# Mutating a minibinder against CbpM

The target is the chaperone modulator CbpM from Marinicella sediminis.

Target sequence: MPAMIKFTYSLTQLYQTTHLSSGFIEKCVEYGILDPLVSQSGDWLFEVDQLIRLKKAARLRDDLDLNWNGLALAIDLIDEVEQLRNENRIIKSRLKRFL

Starting binder sequence: SRDELVEELTRANDRYGRYLDAQDEDDIPNKKLYAYYTVKGAVMSFNEDGGPGVNLDVLLEAAENALEVAEDDGDEDAIEALEVLLAAVEALMQ

A model of the two together, with the target as the first chain:
Amino acid sequence: MPAMIKFTYSLTQLYQTTHLSSGFIEKCVEYGILDPLVSQSGDWLFEVDQLIRLKKAARLRDDLDLNWNGLALAIDLIDEVEQLRNENRIIKSRLKRFL
Amino acid sequence: SRDELVEELTRANDRYGRYLDAQDEDDIPNKKLYAYYTVKGAVMSFNEDGGPGVNLDVLLEAAENALEVAEDDGDEDAIEALEVLLAAVEALMQ
Repeated sequence: MPAMIKFTYSLTQLYQTTHLSSGFIEKCVEYGILDPLVSQSGDWLFEVDQLIRLKKAARLRDDLDLNWNGLALAIDLIDEVEQLRNENRIIKSRLKRFL
Repeated sequence: SRDELVEELTRANDRYGRYLDAQDEDDIPNKKLYAYYTVKGAVMSFNEDGGPGVNLDVLLEAAENALEVAEDDGDEDAIEALEVLLAAVEALMQ
């Protein structure tokens, strides 16, 4: 198989990297903040974008003392803003070519 | 030796990440964070498995992509750390 497989973190590696408790990580999955892949053995595999979301979620909870639903909403909105800003940048770059 | 190259790889990765840890995470572009954590994860997995060859291709690709990101950004500290890291990876592949 072509080796374009995205790198994933196991739950253990995620703990070793972030030092966030497994309980916090599990809640993030429960509330849809994280959406890991599931291996054939049933283990969670976290792509790198999921690790970045986890770190952002932990910071927001510490900063704003949000409940879980509020945290999930905030993270989704931040992602959407970042995506829209990137799309806007690309559109402006292409439009500038015609001006 | 192989053990010395693995230690060098770990040090280079630590240096690569150190400058990112000193910045406000909210100010770091996602592409730079993605590049760093891909390299870090690949180094962690290589060190855990210890096998020559198989994980080195993934690590090489991650490091080359991270260097491209650092070069596009003009980030001289990241470029320097990644060049040391790439040299260590290439030495392990020979």

None of these binders was made or assayed; all structures and outcomes are computed predictions.

## Variant 1

How do binder mutations L33Y, Y37G and E48L affect the starting design, the first incumbent?

Result: They bring a large predicted loss, and the binder cannot be placed reliably. In the incumbent's helix 2, L33 meets target I52, while Y37 lies against target T17, L51 and K55. Loop residue E48 hydrogen-bonds to target Q13. Glycine removes a well-connected ring and tends to loosen helices, making it a plausible cause.

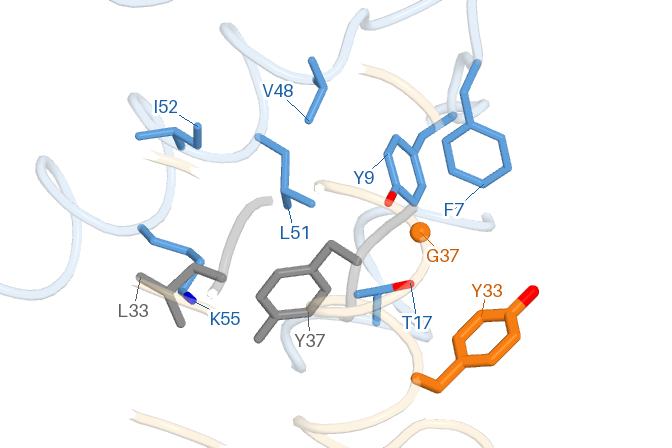
Y37G and L33Y near target T17, L51, I52 and K55, with old side chains gray, new ones orange and target residues blue. Each close-up shows one of several predicted models, with close polar atoms joined by dashes; only those that persist from model to model count as bonds in the text.

## Variant 2

What follows from N30S, Y34R and Y37M, all in helix 2?

Result: The variant scores far below the incumbent, with no trustworthy binding geometry. Originally, N30 hydrogen-bonds to target K56 and Y34 rests on target V48. Flexible chains may cover this partly nonpolar surface less well than the two tyrosine rings.

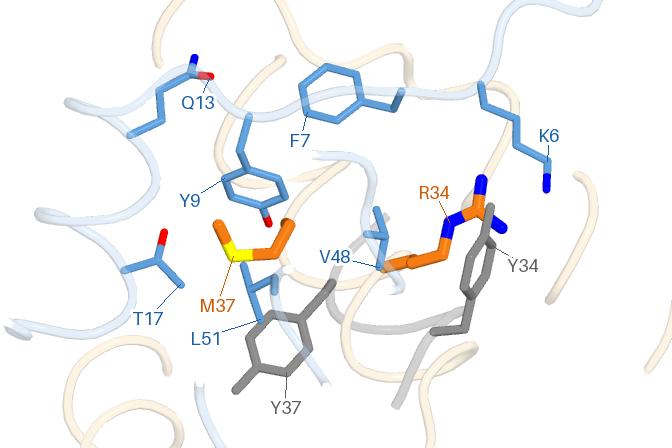
Y37M and Y34R overlaid on the earlier pose, beside target Y9, T17, V48 and L51.

## Variant 3

How does the loop mutation D26E fare with G41A and M44E in helix 2?

Result: The set is computed to be strongly unfavorable. D26 grazes target R59, whereas E26 approaches the like-charged target D63. A41 presses on target F7 and Y9, replacing glycine's backbone hydrogen bond to Y9, and E44 retains little of methionine's contact with target Q13.

The binder shifts, perhaps to accommodate the added methyl group. K40 loses target T17, and S45 loses target F7 and Q13.

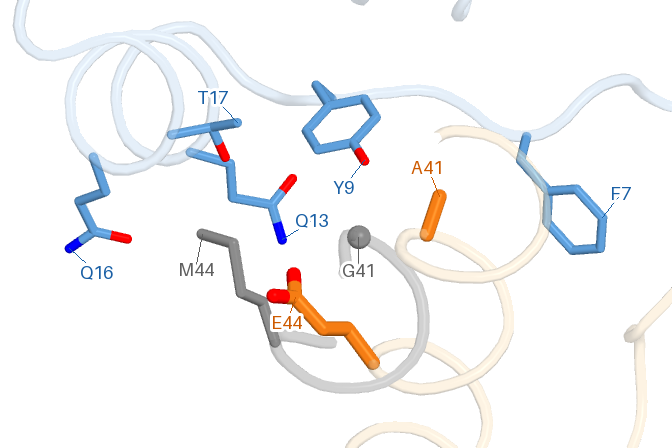
G41A and M44E with target F7, Y9 and Q13.

## Variant 4

What does A42L do in helix 2?

Result: It scores about level with the incumbent and is not kept. Leucine, like alanine, only brushes target F7. Elsewhere, Y34 gains contact with target D49, while E25 loses its salt bridge to target K55 and S45 its packing against target F7.

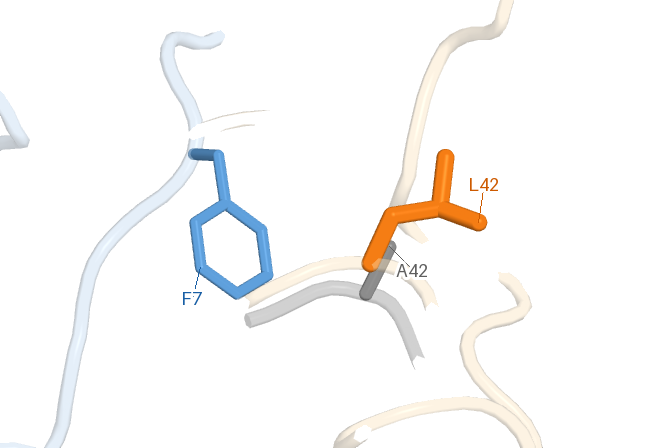
A42L beside target F7.

## Variant 5

What happens when A42P and M44K in helix 2 accompany E48Y in the following loop?

Result: They are expected to hurt greatly, and the binding mode becomes uncertain. M44 and E48 both originally contact target Q13. Proline may also distort the main binding helix, though these effects cannot be separated.

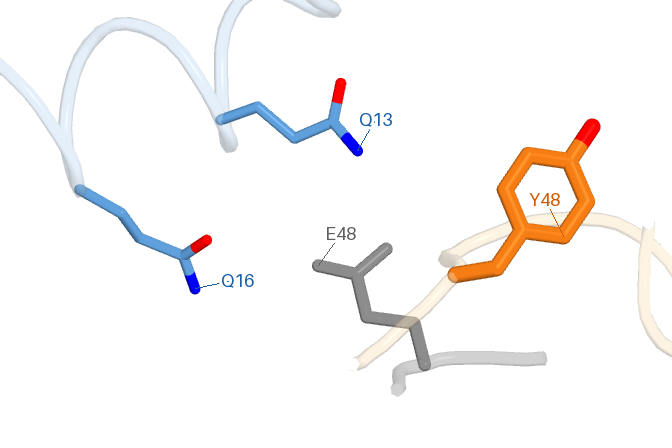
E48Y superimposed on the earlier pose, near target Q13 and Q16.

## Variant 6

How does Y37F perform with the loop mutations E25T and E48R?

Result: The combination is a predicted loss. F37 preserves tyrosine's contacts, including the backbone hydrogen bond to target Y9, and adds target V48. However, T25 cannot form the salt bridge to target K55, and neither R48 nor S45 hydrogen-bonds to target Q13. These missing polar contacts may explain the decline.

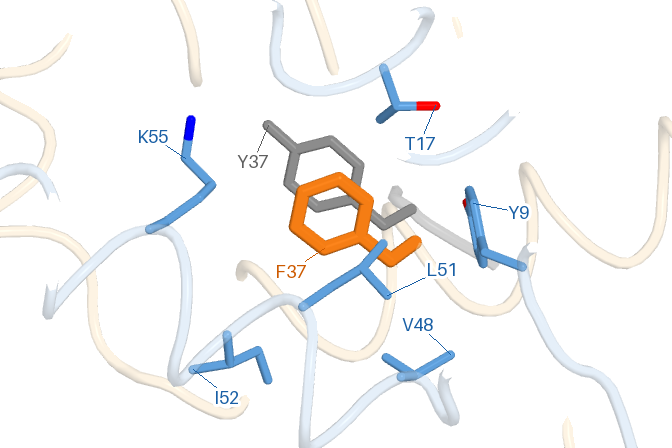
Y37F among target Y9, T17, V48, L51 and K55.

## Variant 7

What is the effect of Y37P alone?

Result: It scores far below the incumbent, leaving no dependable model of the complex. Proline lacks both the aromatic ring that covers target T17, L51 and K55 and the amide hydrogen that helps hold a helix together. Either absence could matter.

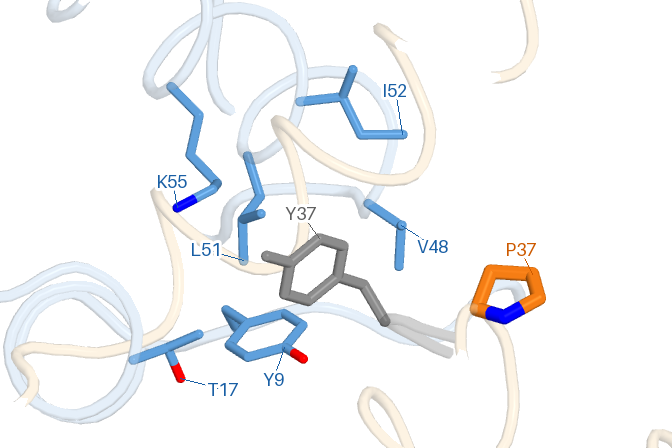
Y37P laid over the earlier pose, with target Y9, T17, L51 and K55.

## Variant 8

How do Y37F and S45A fare with E61L in helix 3?

Result: They are computed to be unfavorable. F37 keeps tyrosine's contacts, and L61 settles against target I5, where glutamate only skims target A3 and M4. A45 still meets target F7 but has no hydroxyl to bond with target Q13. That may be the cost, although the missing tyrosine hydroxyl could also contribute.

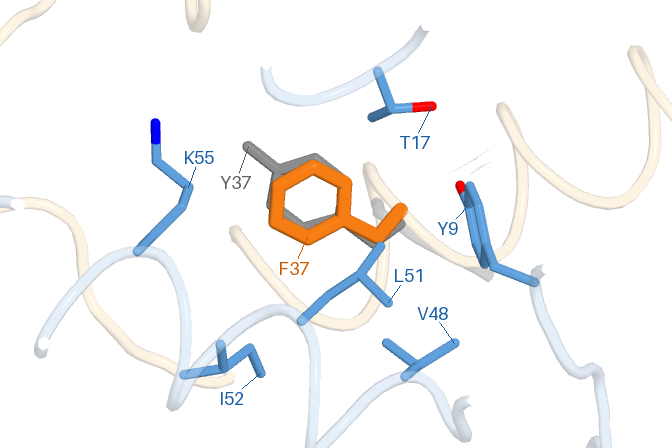
Y37F facing target Y9, T17, L51 and K55.

## Variant 9

What comes of N30D, Y34T and M44T along helix 2?

Result: The variant scores below the incumbent. D30 turns the hydrogen bond with target K56 into a salt bridge, but sits near the negative target E82. T34 still reaches target V48, while T44 and E48 both lose target Q13. Repulsion and lost contacts may outweigh the new charge pair.

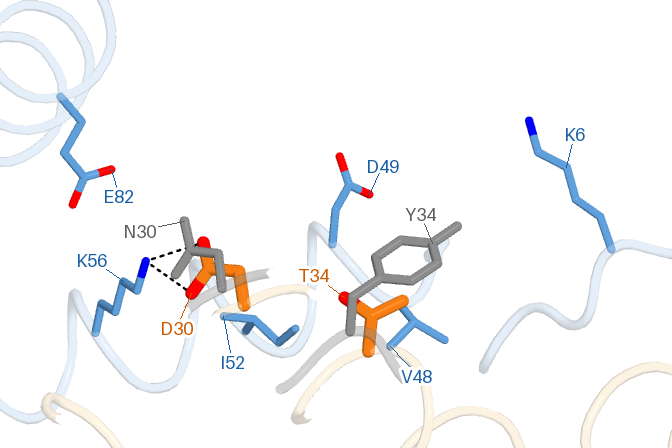
Y34T and N30D with target V48, K56 and E82.

## Variant 10

How does the binder respond to D26I in the loop plus K40R and A42K in helix 2?

Result: The predicted loss is large, and the binder's placement is unresolved. In the incumbent, K40 leans on target T17, while D26 and A42 lightly touch target R59 and F7, respectively. Added positive charge may suit this arginine- and lysine-bearing site poorly.

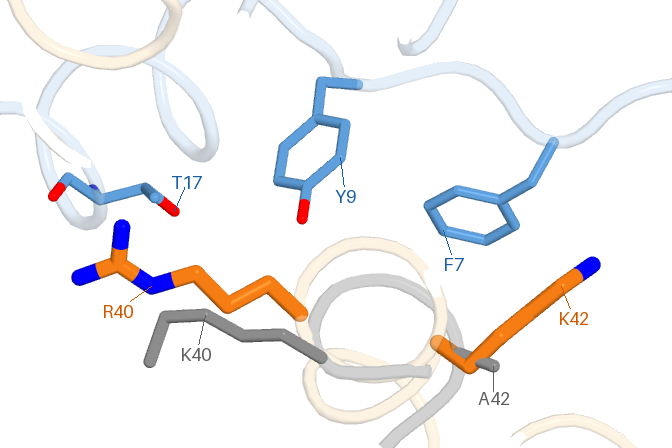
K40R and A42K overlaid on the earlier pose, near target F7, Y9 and T17.

## Variant 11

What does the larger ring of Y34W do in helix 2?

Result: It is expected to hurt. W34 retains contact with target V48, and binder V54 gains target F7. However, E25 loses its salt bridge to target K55, and S45 loses target F7 and Q13. The bulkier ring may disturb how the helix sits.

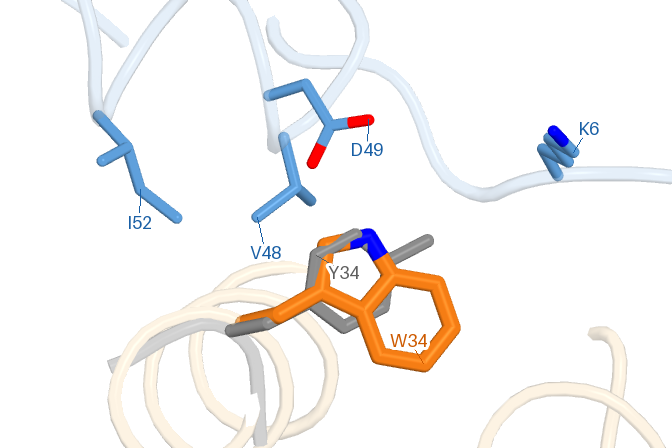
Y34W beside target V48, D49 and I52.

## Variant 12

How does N47K, at the end of helix 2, compare?

Result: It is a predicted gain and becomes the incumbent. Neither asparagine nor lysine contacts the target consistently here. Elsewhere, binder D72 gains a salt bridge to target R89, which also comes near the like-charged binder K31. E25 loses its bridge to target K55, and S45 its packing against target F7. These mixed changes do not clearly explain the gain.

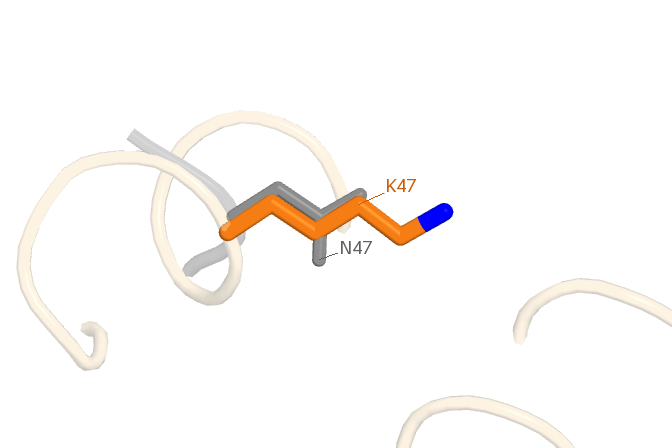
N47K, with no target residue near enough to draw.

## Variant 13

With N47K in place, what follows from Y37L and T38W in helix 2 and V58Y in helix 3?

Result: The set is computed to be highly unfavorable and yields no reliable docking arrangement. Beforehand, T38 just reaches target F7 and V48, and V58 skims target M4, I5 and F7. Large aromatics may crowd these spots, while leucine may cover the target less well than Y37.

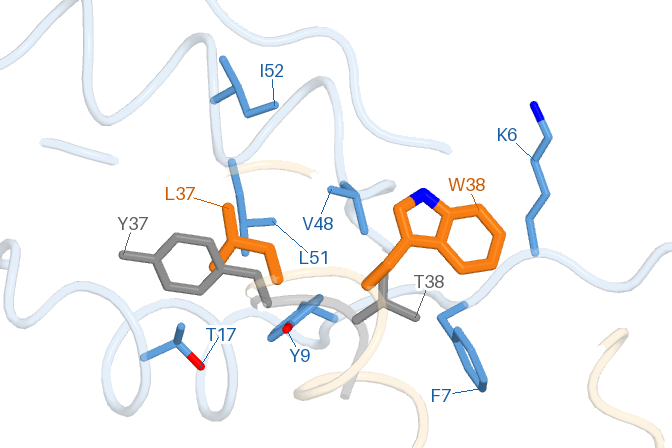
Y37L and T38W near target F7, Y9, V48 and L51.

## Variant 14

What happens when E48A shortens a loop side chain?

Result: The prediction is essentially unchanged, so the incumbent stays. The hydrogen bond to target Q13 disappears, as do both the attraction of binder D72 and the repulsion of binder K31 at target R89. E48's bond therefore seems dispensable.

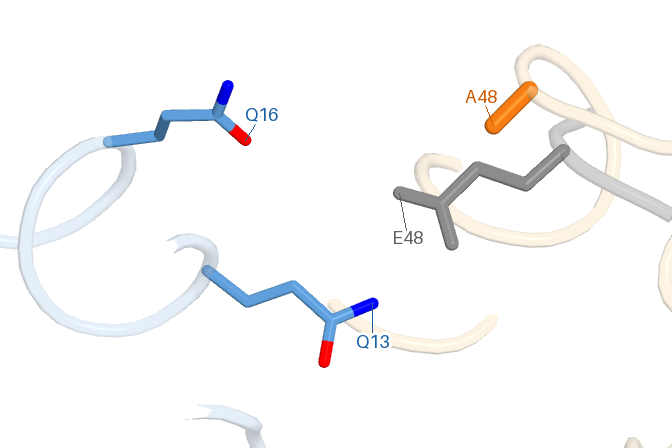
E48A with target Q13 and Q16.

## Variant 15

How do E25L in the loop and Y34H and K40M in helix 2 fare?

Result: They score far below the incumbent, and the bound arrangement is uncertain. In the incumbent, E25 forms a salt bridge with target R59, Y34 spans target V48, D49 and I52, and K40 meets target T17. Leucine cannot pair with a charge and histidine offers less nonpolar surface, so several costs may combine.

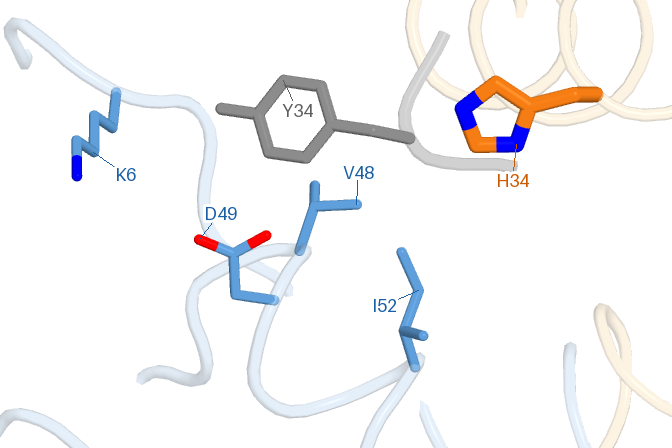
Y34H superimposed on the earlier pose, beside target V48, D49 and I52.

## Variant 16

What is the effect of A22E, K40A and V58D, in helices 1, 2 and 3?

Result: They are expected to hurt substantially. Position 22 has no lasting target contact either way. D58 gains contact with target K6 and F7, including a salt bridge to K6, but A40 gives up target T17 and only grazes target Y9. M44 trades target Q16 for Y9, and D72 loses target R89. The new salt bridge apparently cannot offset the other changes.

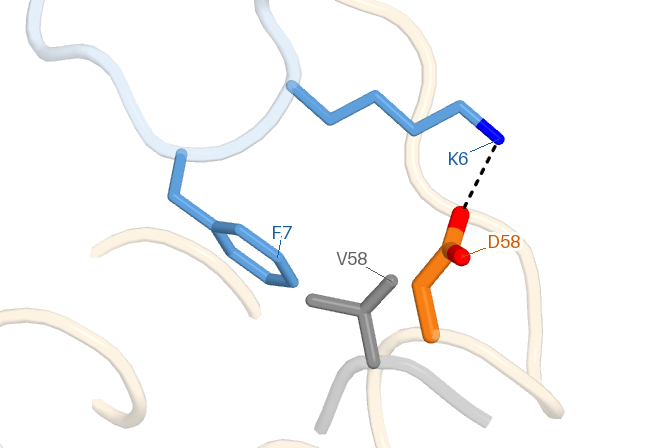
V58D near target K6 and F7, with the old binder laid onto the new pose.

## Variant 17

What does K40R do by itself in helix 2?

Result: It is a predicted loss. Arginine keeps lysine's charge and its contact with target T17, and even adds a hydrogen bond to that residue. The contacts do not explain this outcome.

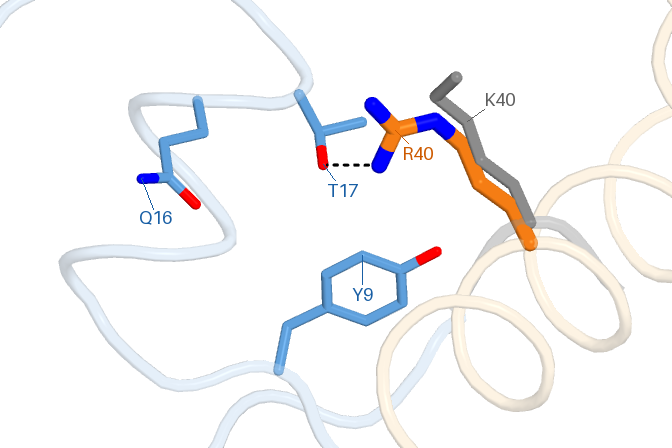
K40R beside target Y9, Q16 and T17.

## Variant 18

How does R2L in helix 1 fare with K32L and S45N in helix 2?

Result: The set is computed to be favorable and is carried forward. Positions 2 and 32 make no consistent target contact before or after. Where S45 only brushes target F7 and Q13, the longer N45 rests against F7 and hydrogen-bonds to Q13.

T38 also gains packing against target F7, while E48 loses its bond to target Q13, and K31 and D72 no longer interact with target R89. Asparagine's reach plausibly helps, but no variant isolates it.

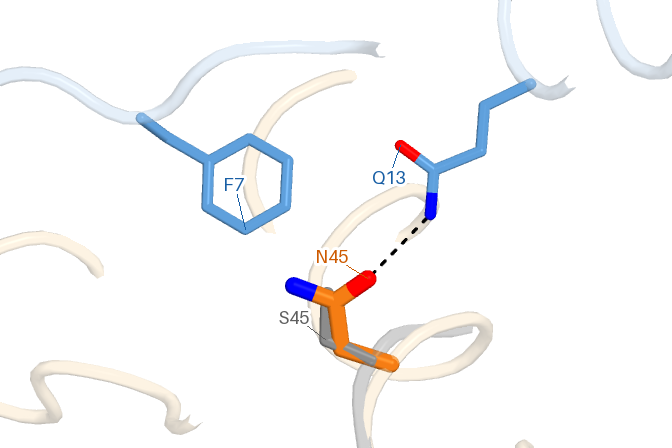
S45N with target F7 and Q13.

## The overall best design

Variant 18, carrying R2L, K32L, S45N and N47K, scores far above the starting design, and its interface is predicted with confidence.

Final binder sequence: SLDELVEELTRANDRYGRYLDAQDEDDIPNKLLYAYYTVKGAVMNFKEDGGPGVNLDVLLEAAENALEVAEDDGDEDAIEALEVLLAAVEALMQ

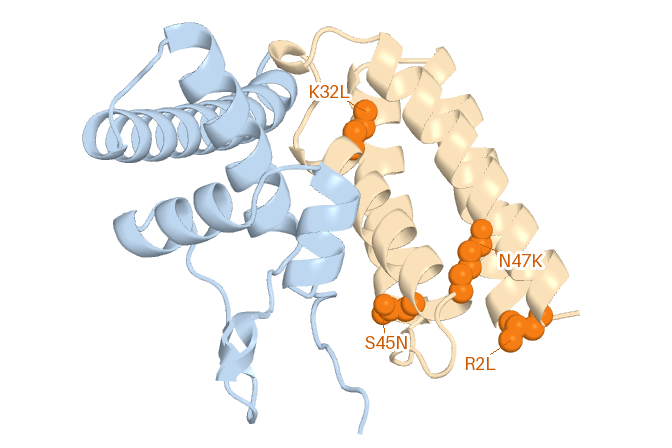
The final complex, with the target pale blue, the binder pale orange and side chains that differ from the start as orange spheres.

## What CbpM wants from a binder

The predictions favor an intact helix 2 with tyrosine at 37, lying against target T17, L51 and K55. Nearby, they favor L33 and Y34 over the nonpolar target I52 and V48, and lysine over arginine at 40.

The best model also has tiny G41 at target Y9, the long nonpolar M44 along target Q13 and Q16, and polar N45 reaching target F7 and Q13. Neutral N30 bonds to target K56, and acidic E25 and D26 pair with target R59. These preferences, like that for L33, are less certain because the positions change only in combinations. Lysine at 47 is favored without a steady contact, and position 48 tolerates alanine.

The predictions argue against proline in helix 2, nonaromatic residues at 37 and tryptophan at 34. They also disfavor combinations that gain a salt bridge while giving up contacts around target Q13 or T17.